The target was a GYD domain superfamily protein, or possibly one domain of it, from an unclassified Chloroflexota bacterium. The site was a mostly helical surface with adjoining loops, mixing charged and hydrophobic side chains.

Target sequence: MAIYILLGTLTDEGAENLRVNPDWIGELNRDLEVMGVKMLSQYAVLGPYDIVSLIEAPDNKSVIRVSTELTLRGSLKITTLPAMPIEEYLATLR

Starting nanobody: EVQLVESGGGLVQAGGSLRLSCAASGFTVSKYSWYWYRQAPGKEREWVAAILSDGYTNYADSVKGRFTISRDNSKNTVYLQMNSLKPEDTAVYYCNVKSFFGGREAINYWGQGTQVTVSS

A model of the two together, with the target as the first chain:
């Protein structure tokens, strides 16, 4: 299992969907679990992105599946960052 | 017209096997994500298995290693092979097809359900 950060930007359709049905995010997150990823934390953010999600997934294929599904739904554009806990990164330097 | 027809339920002794079928009309099975759910008396409907449009499969923890979801594109049918059945698997089993488009579920259809009863 590895850590990924999903940087999401709402499309016009996505912003409208949130206005009409705020629970839409929860429904999406449940579907992601079926796709084989675990949502660790999720934040509404300010700046060049709108929603940041920390996920745990077994491999890149699982993350591509999730990213593709989110893109096809038309509500979010996703940039994906493979990540590791900072302590693990520091250990590779020692 | 869209129809999902489940079959293959019945009574089976613990440790036995059943294969559930979900025959679809109005869909091409390989283009959509397919799900099996179940509902025991007095309980909420729970997810059991999924086969996604890209062929990815996943299972609830309670059935991993015992159940296998598959599809046969030539018969436009999705299957749930249930092995090593336990009395706790007793429920009505539903097939479900979902597709997402434009920020919402574009397709979300359910079958009528088929009863599975596992005796001890």
């Amino acid at each position: 299992m590895a850590i990924y950060i999903l940087l999401g930007t709402l499309t016009d359709e996505g912003a409208e969907n949130l206005r009409v049905n705020p629970d839409w995010i929860g429904e999406l997150n449940r579907d992601l679990e079926v796709m084989g990823v675990k949502m660790l934390s999720q934040y509404a953010v300010l700046g060049p992105y709108d929603i940041v999600s920390l996920i745990e997934a077994p491999d890149n294929k699982s993350v591509i599946r999730v990213s593709t599904e989110l893109t096809l739904r038309g509500s979010l554009k996703i940039t994906t960052l493979p990540a590791m806990p900072i302590e693990e990164y520091l250990a590779t330097l020692r | 017209e869209v129809q999902l027809v489940e079959s293959g339920g019945g009574l089976v002794q613990a440790g036995g096997s059943l294969r559930l079928s979900c025959a679809a009309s109005g869909f091409t099975v390989s283009k959509y994500s397919w799900y099996w759910y179940r509902q025991a008396p007095g309980k909420e409907r729970e997810w059991v298995a999924a086969i996604l449009s890209d062929g990815y499969t996943n299972y609830a923890d309670s059935v991993k290693g015992r159940f296998t979801i598959s599809r046969d594109n030539s018969k436009n049918t999705v299957y749930l092979q249930m092995n090593s059945l336990k009395p706790e698997d007793t429920a009505v089993y539903y097939c479900n097809v979902k597709s997402f488009f434009g920020g919402r579920e574009a397709i979300n259809y359910w079958g009528q359900g088929t009863q599975v009863t596992v005796s001890s």

All structures and binding effects here were computed, and none should be taken as an experimental finding. Numbering runs sequentially along each chain, without an antibody scheme. Each round tested swaps in the nanobody against the baseline, the best design up to then. The first baseline, the starting design, had no reliable placement on the target.

## Round 1: positions 58 and 101

N58->F + F101->V put a ring in CDR2 and removed one from CDR3, at positions with no assignable contacts. Seemingly, the variant's predicted affinity was lower than the baseline's. It too lacked a reliable pose, leaving no structural explanation, and the pair was dropped.

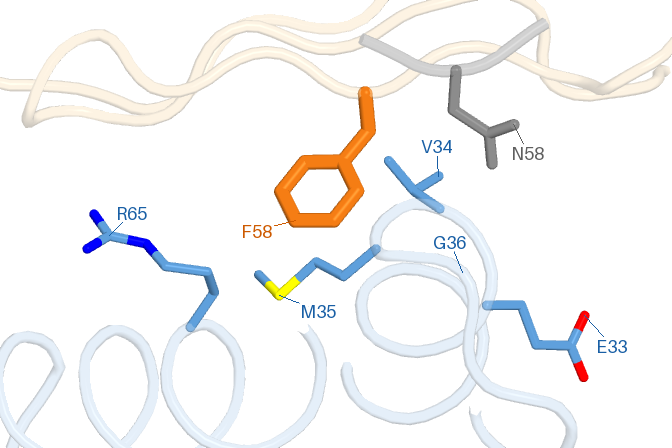
N58->F near target V34, M35 and R65, with the old side chain gray, the new one orange and target residues blue. In every panel, a dashed line is a polar contact in that particular model; the text goes by what most predictions agree on, which may be fewer bonds.

## Round 2: positions 35 and 52

Y35->W + L52->R enlarged a CDR1 aromatic and added a charge to CDR2, neither residue having known partners. The predicted binding verdict was a worsening. The complex stayed uncertain, so neither swap could be singled out, and both were discarded.

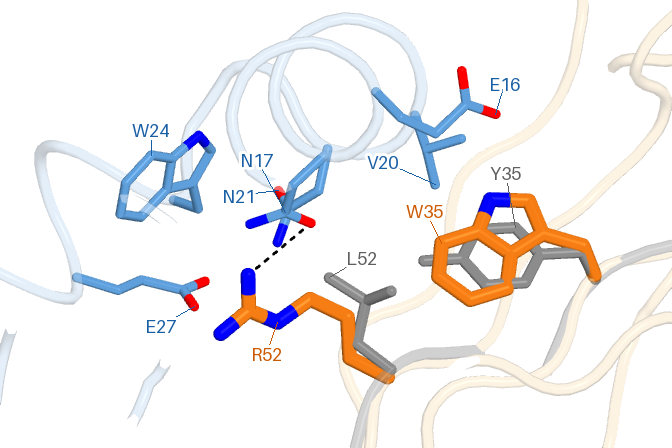
Y35->W + L52->R near target N17, V20 and W24, with the old binder overlaid on the new pose.

## Round 3: position 100

F100->R replaced a CDR3 ring, its contacts still undefined, with a long cation. By prediction, this likely made the nanobody neither tighter nor looser. R100 rested against target L72, presumably using its aliphatic stem, but the baseline stood.

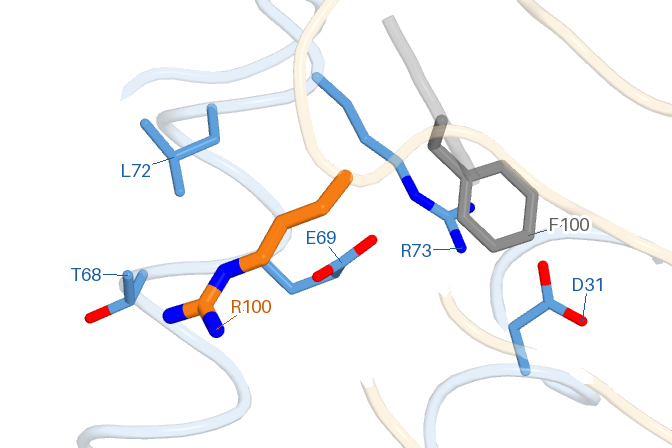
F100->R near target E69, L72 and R73.

## Round 4: positions 102 and 103

G102->W + G103->W put bulky rings in place of CDR3 glycines with no established contacts. The pair made modelled binding weaker and was rejected. No credible pose emerged. Glycine allows backbone turns that tryptophan disfavors, which may have mattered.

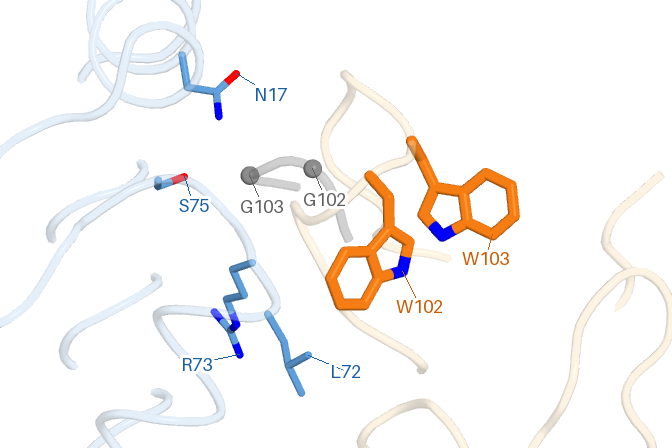
G102->W + G103->W near target N17, L72, R73 and S75.

## Round 5: position 50

A50->D introduced an acid at a small CDR2 residue with no known partner. In the prediction it appeared to impair binding, and alanine stayed. The nanobody again failed to settle on the target, so contacts could not explain the loss.

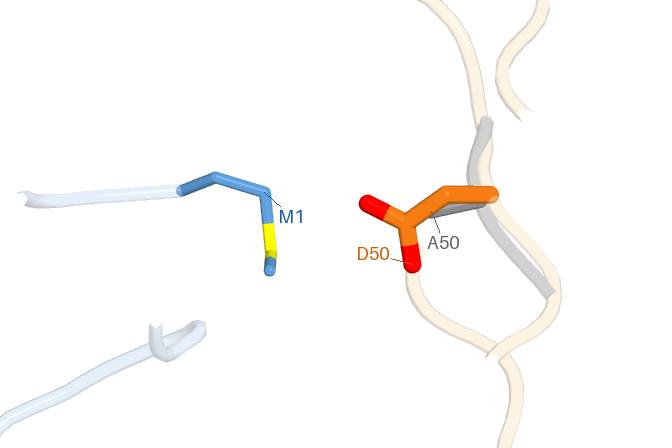
A50->D near target M1, with the old binder overlaid on the new pose.

## Round 6: positions 56 and 103

Y56->I + G103->E removed a CDR2 ring and added a CDR3 acid, again with no dependable contacts beforehand. The computed effect on binding was detrimental. With the pose still unresolved, either swap could have been responsible, and neither was kept.

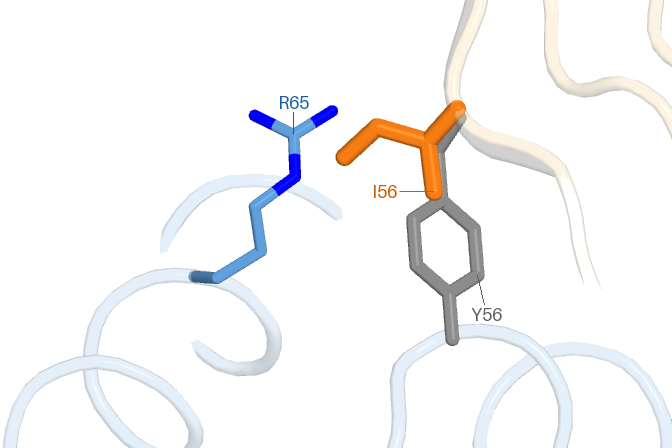
Y56->I near target R65, with the old binder overlaid on the new pose.

## Round 7: position 102

G102->H gave a side chain to a CDR3 glycine whose position against the target was unknown. Predicted affinity seemed about the same as the baseline's, which remained in place. H102 found no consistent partner, perhaps explaining the indifference.

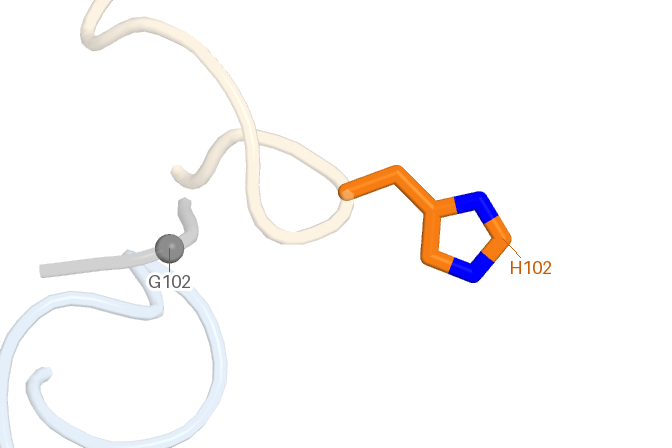
G102->H, with the old binder overlaid on the new pose and no target residue close enough to draw.

## Round 8: position 107

I107->D turned a hydrophobic CDR3 residue, with no assignable contacts, into a short acid. Here the predicted verdict was improved binding, and the variant became the baseline. The nanobody now had a definable pose, yet D107 made no persistent target contact. Any benefit may have been indirect, perhaps through the shape or charge of CDR3.

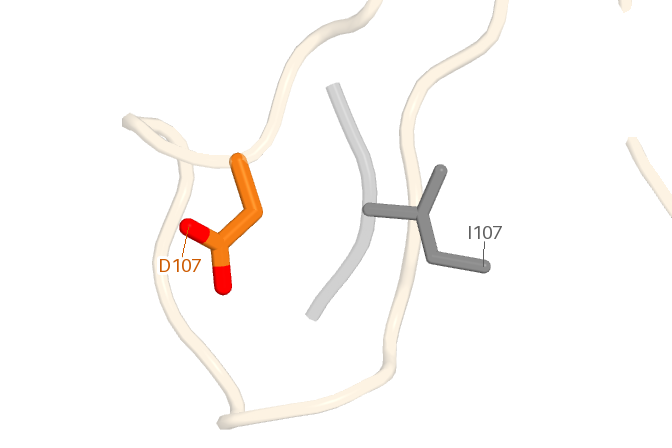
I107->D, with the old binder overlaid on the new pose and no target residue within drawing range.

## Round 9: positions 56 and 102

Y56->F + G102->R altered a CDR2 tyrosine lying against target M35 and R65, and a CDR3 glycine with no regular partner. The pair was predicted to leave binding neither tighter nor looser and was not adopted. F56 kept those contacts and also touched target G36, while R102 engaged nothing consistently. The ring, more than its hydroxyl, seemed to do the packing at 56.

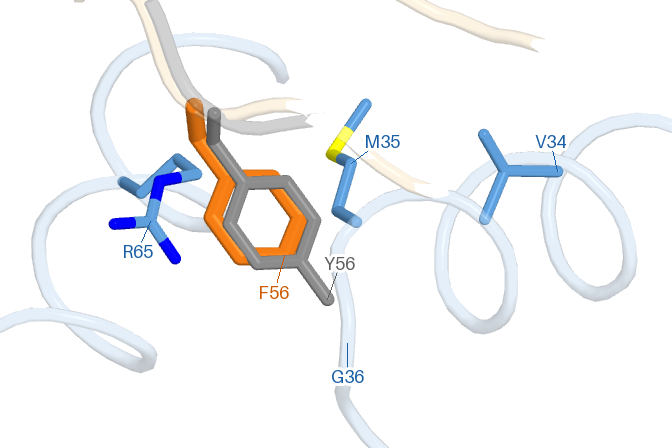
Y56->F near target V34, M35, G36 and R65.

## Round 10: position 54

D54->T removed a CDR2 carboxylate that formed a salt bridge with target R65. This made predicted binding weaker, so aspartate stayed. The variant could no longer be placed reliably. Neutral threonine cannot supply an ion pair, suggesting that the bridge helped anchor CDR2.

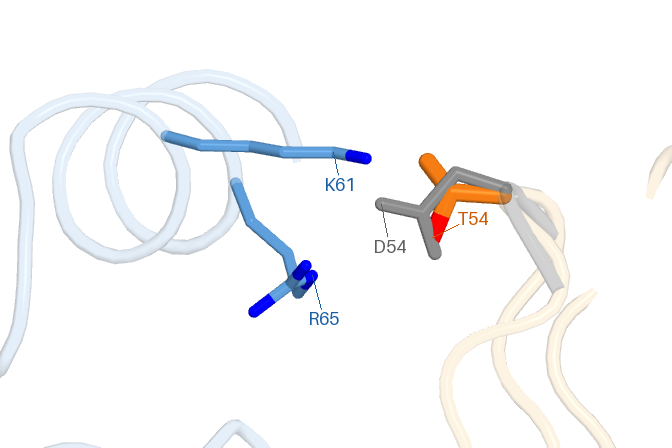
D54->T near target K61 and R65, with the variant overlaid on the earlier pose.

## Round 11: position 100

F100->L shrank a CDR3 side chain that only grazed target L72. It appeared to have essentially no effect on modelled binding and was set aside. L100 merely brushed target E13, R73 and G74, so one marginal hydrophobic fit had probably replaced another.

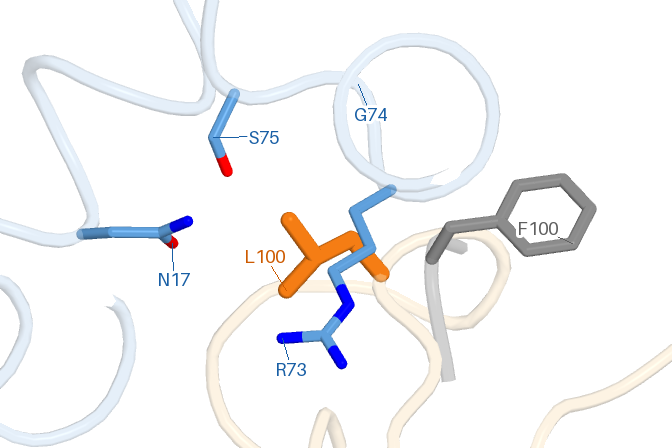
F100->L near target N17, R73, G74 and S75, with the old binder overlaid on the new pose.

## Round 12: position 98

K98->W replaced a CDR3 lysine lying against target D31. The predicted effect was detrimental, and lysine was retained. The pose became uncertain. A flexible cation plausibly suited that acidic neighbor better than a rigid, bulky indole.

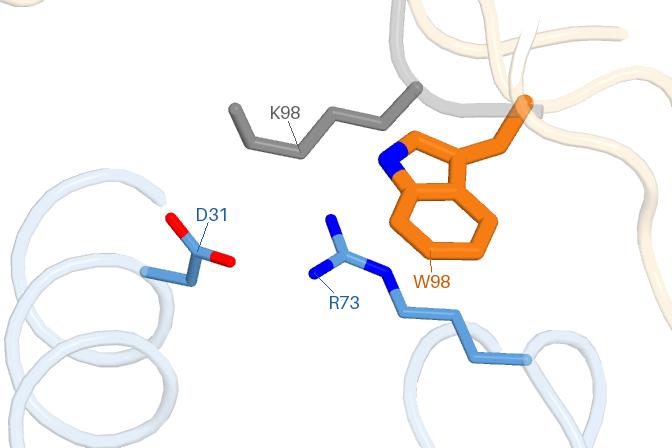
K98->W near target D31 and R73.

## Round 13: positions 52 and 100

L52->F + F100->R changed a CDR2 leucine packed against target M35 and R65, and the CDR3 ring that skimmed target L72. Affinity was predicted to be higher than the baseline's, and both swaps were carried forward.

F52 kept leucine's partners and added target V34 and E69, while R100 formed a salt bridge with target E13. Elsewhere, binder K98 came against target R73, and binder Y35 stopped packing on target V34. Broader ring packing and the ion pair could each have helped. F100->R alone had been neutral in round 3, but on a different baseline, so the credit could not be divided.

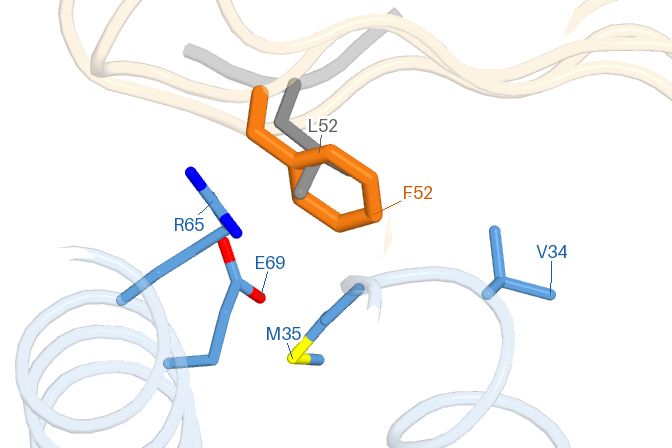
L52->F near target V34, M35, R65 and E69.

## Round 14: positions 34 and 99

W34->L + S99->A reduced a CDR1 side chain and removed a CDR3 hydroxyl, neither in sustained contact with the target. The computed verdict was a large improvement, and this became the baseline.

The pose shifted. L34 still had no target partner, but A99 packed against target L72. Binder R100 now hydrogen-bonded backbone to backbone with L72, and also to the backbone of target R73. Binder K98 sat close to the like charge of R73, apparently tolerably. The pair may have let CDR3 seat more snugly, though neither swap was tested alone.

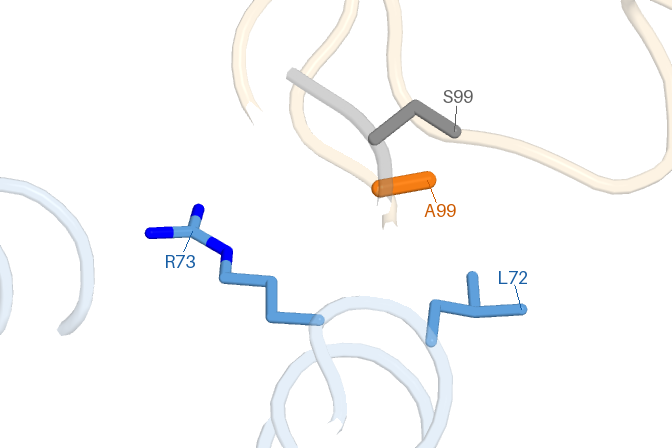
S99->A near target L72 and R73.

## Round 15: position 35

Y35->R replaced a CDR1 tyrosine hydrogen-bonded to target R73. This likely made a far looser binder, according to the prediction, and tyrosine stayed.

R35 formed salt bridges with target D31 and E69 but sat near the positive R73. Binder K98 lost its packing and salt bridge with D31, and binder D54 its packing on R65. New contacts from binder N58 to the target E33 backbone and binder A106 to R73 evidently did not compensate. Arginine probably competed with K98 for D31 and crowded positive charges together.

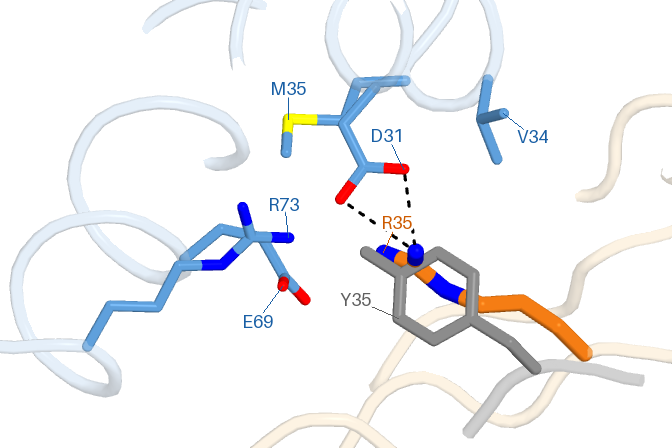
Y35->R near target D31, E69 and R73.

## Round 16: positions 32 and 33

Y32->W + S33->Q enlarged neighboring CDR1 residues: the tyrosine packed on target L72, and the serine hydrogen-bonded to target E69. The pair made modelled binding much weaker and was discarded.

W32 still met L72, but Q33 only leaned on E69, without the hydrogen bond. Binder A99 lost L72, and binder R100 lost its bond to the R73 backbone. R100 regained its salt bridge with target E13, and binder Y35 its packing on target V34. The added bulk, from either swap or both, may have unseated CDR3.

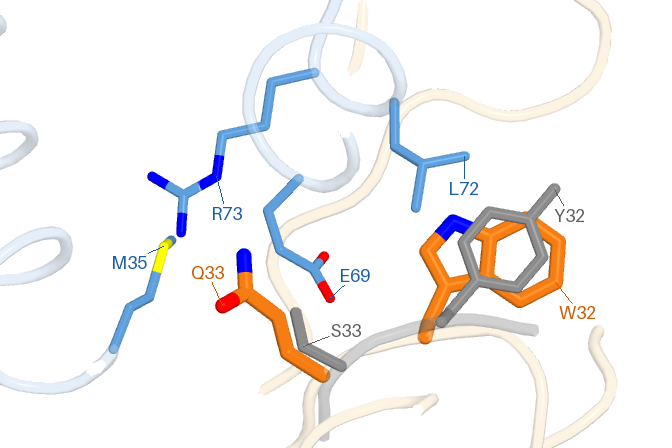
Y32->W + S33->Q near target M35, E69, L72 and R73.

## Round 17: position 104

R104->G stripped away a CDR3 side chain with no lasting target contact. It appeared to leave predicted binding about unchanged, and the baseline stood. G104 had no partner either, consistent with a position outside the interface.

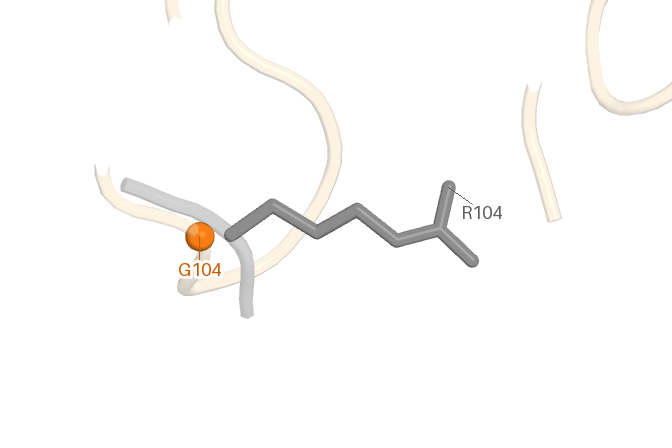
R104->G, with no target residue near enough to draw.

## What this target wants

The best design came from round 14 and carried W34->L + L52->F + S99->A + F100->R + I107->D. It was predicted to bind far better than the start, with a confidently modelled interface.

Final nanobody: EVQLVESGGGLVQAGGSLRLSCAASGFTVSKYSLYWYRQAPGKEREWVAAIFSDGYTNYADSVKGRFTISRDNSKNTVYLQMNSLKPEDTAVYYCNVKARFGGREADNYWGQGTQVTVSS

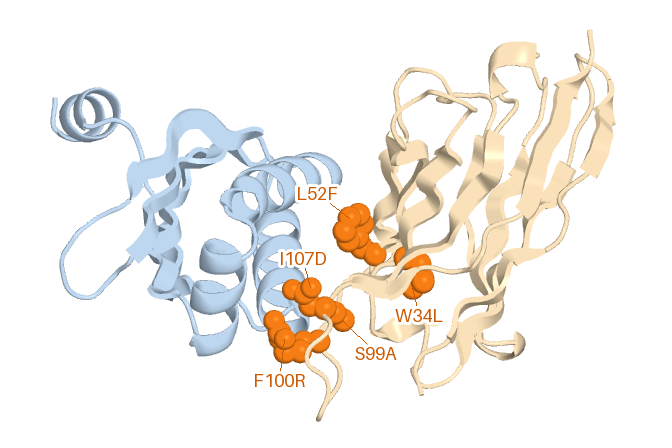
The final complex, with the target pale blue, the binder pale orange and side chains changed from the start as orange spheres.

The predictions favored aromatic cover over target V34, M35 and the side chain of R65, supplied by binder F52 and Y56. Framework W47 also packed on V34, whose backbone hydrogen-bonded to binder N58. Beside this patch they favored complementary charges: an acid at binder 54 for target R65, and lysine at binder 98 for target D31.

Around target E69, L72 and R73, they favored a close fit, with binder Y32 and little A99 against L72, S33 bonding to E69, and neutral Y35 bonding to R73. Binder R100 gripped the L72 and R73 backbone and packed on target E13. Binder D107 ultimately hydrogen-bonded to target N17, while L34 remained out of contact.

The predictions disfavored losing the acid at binder 54, tryptophan at 98, a positive charge at 35, and enlarging 32 and 33 together. New salt bridges were not enough when they came at the cost of an established network of contacts.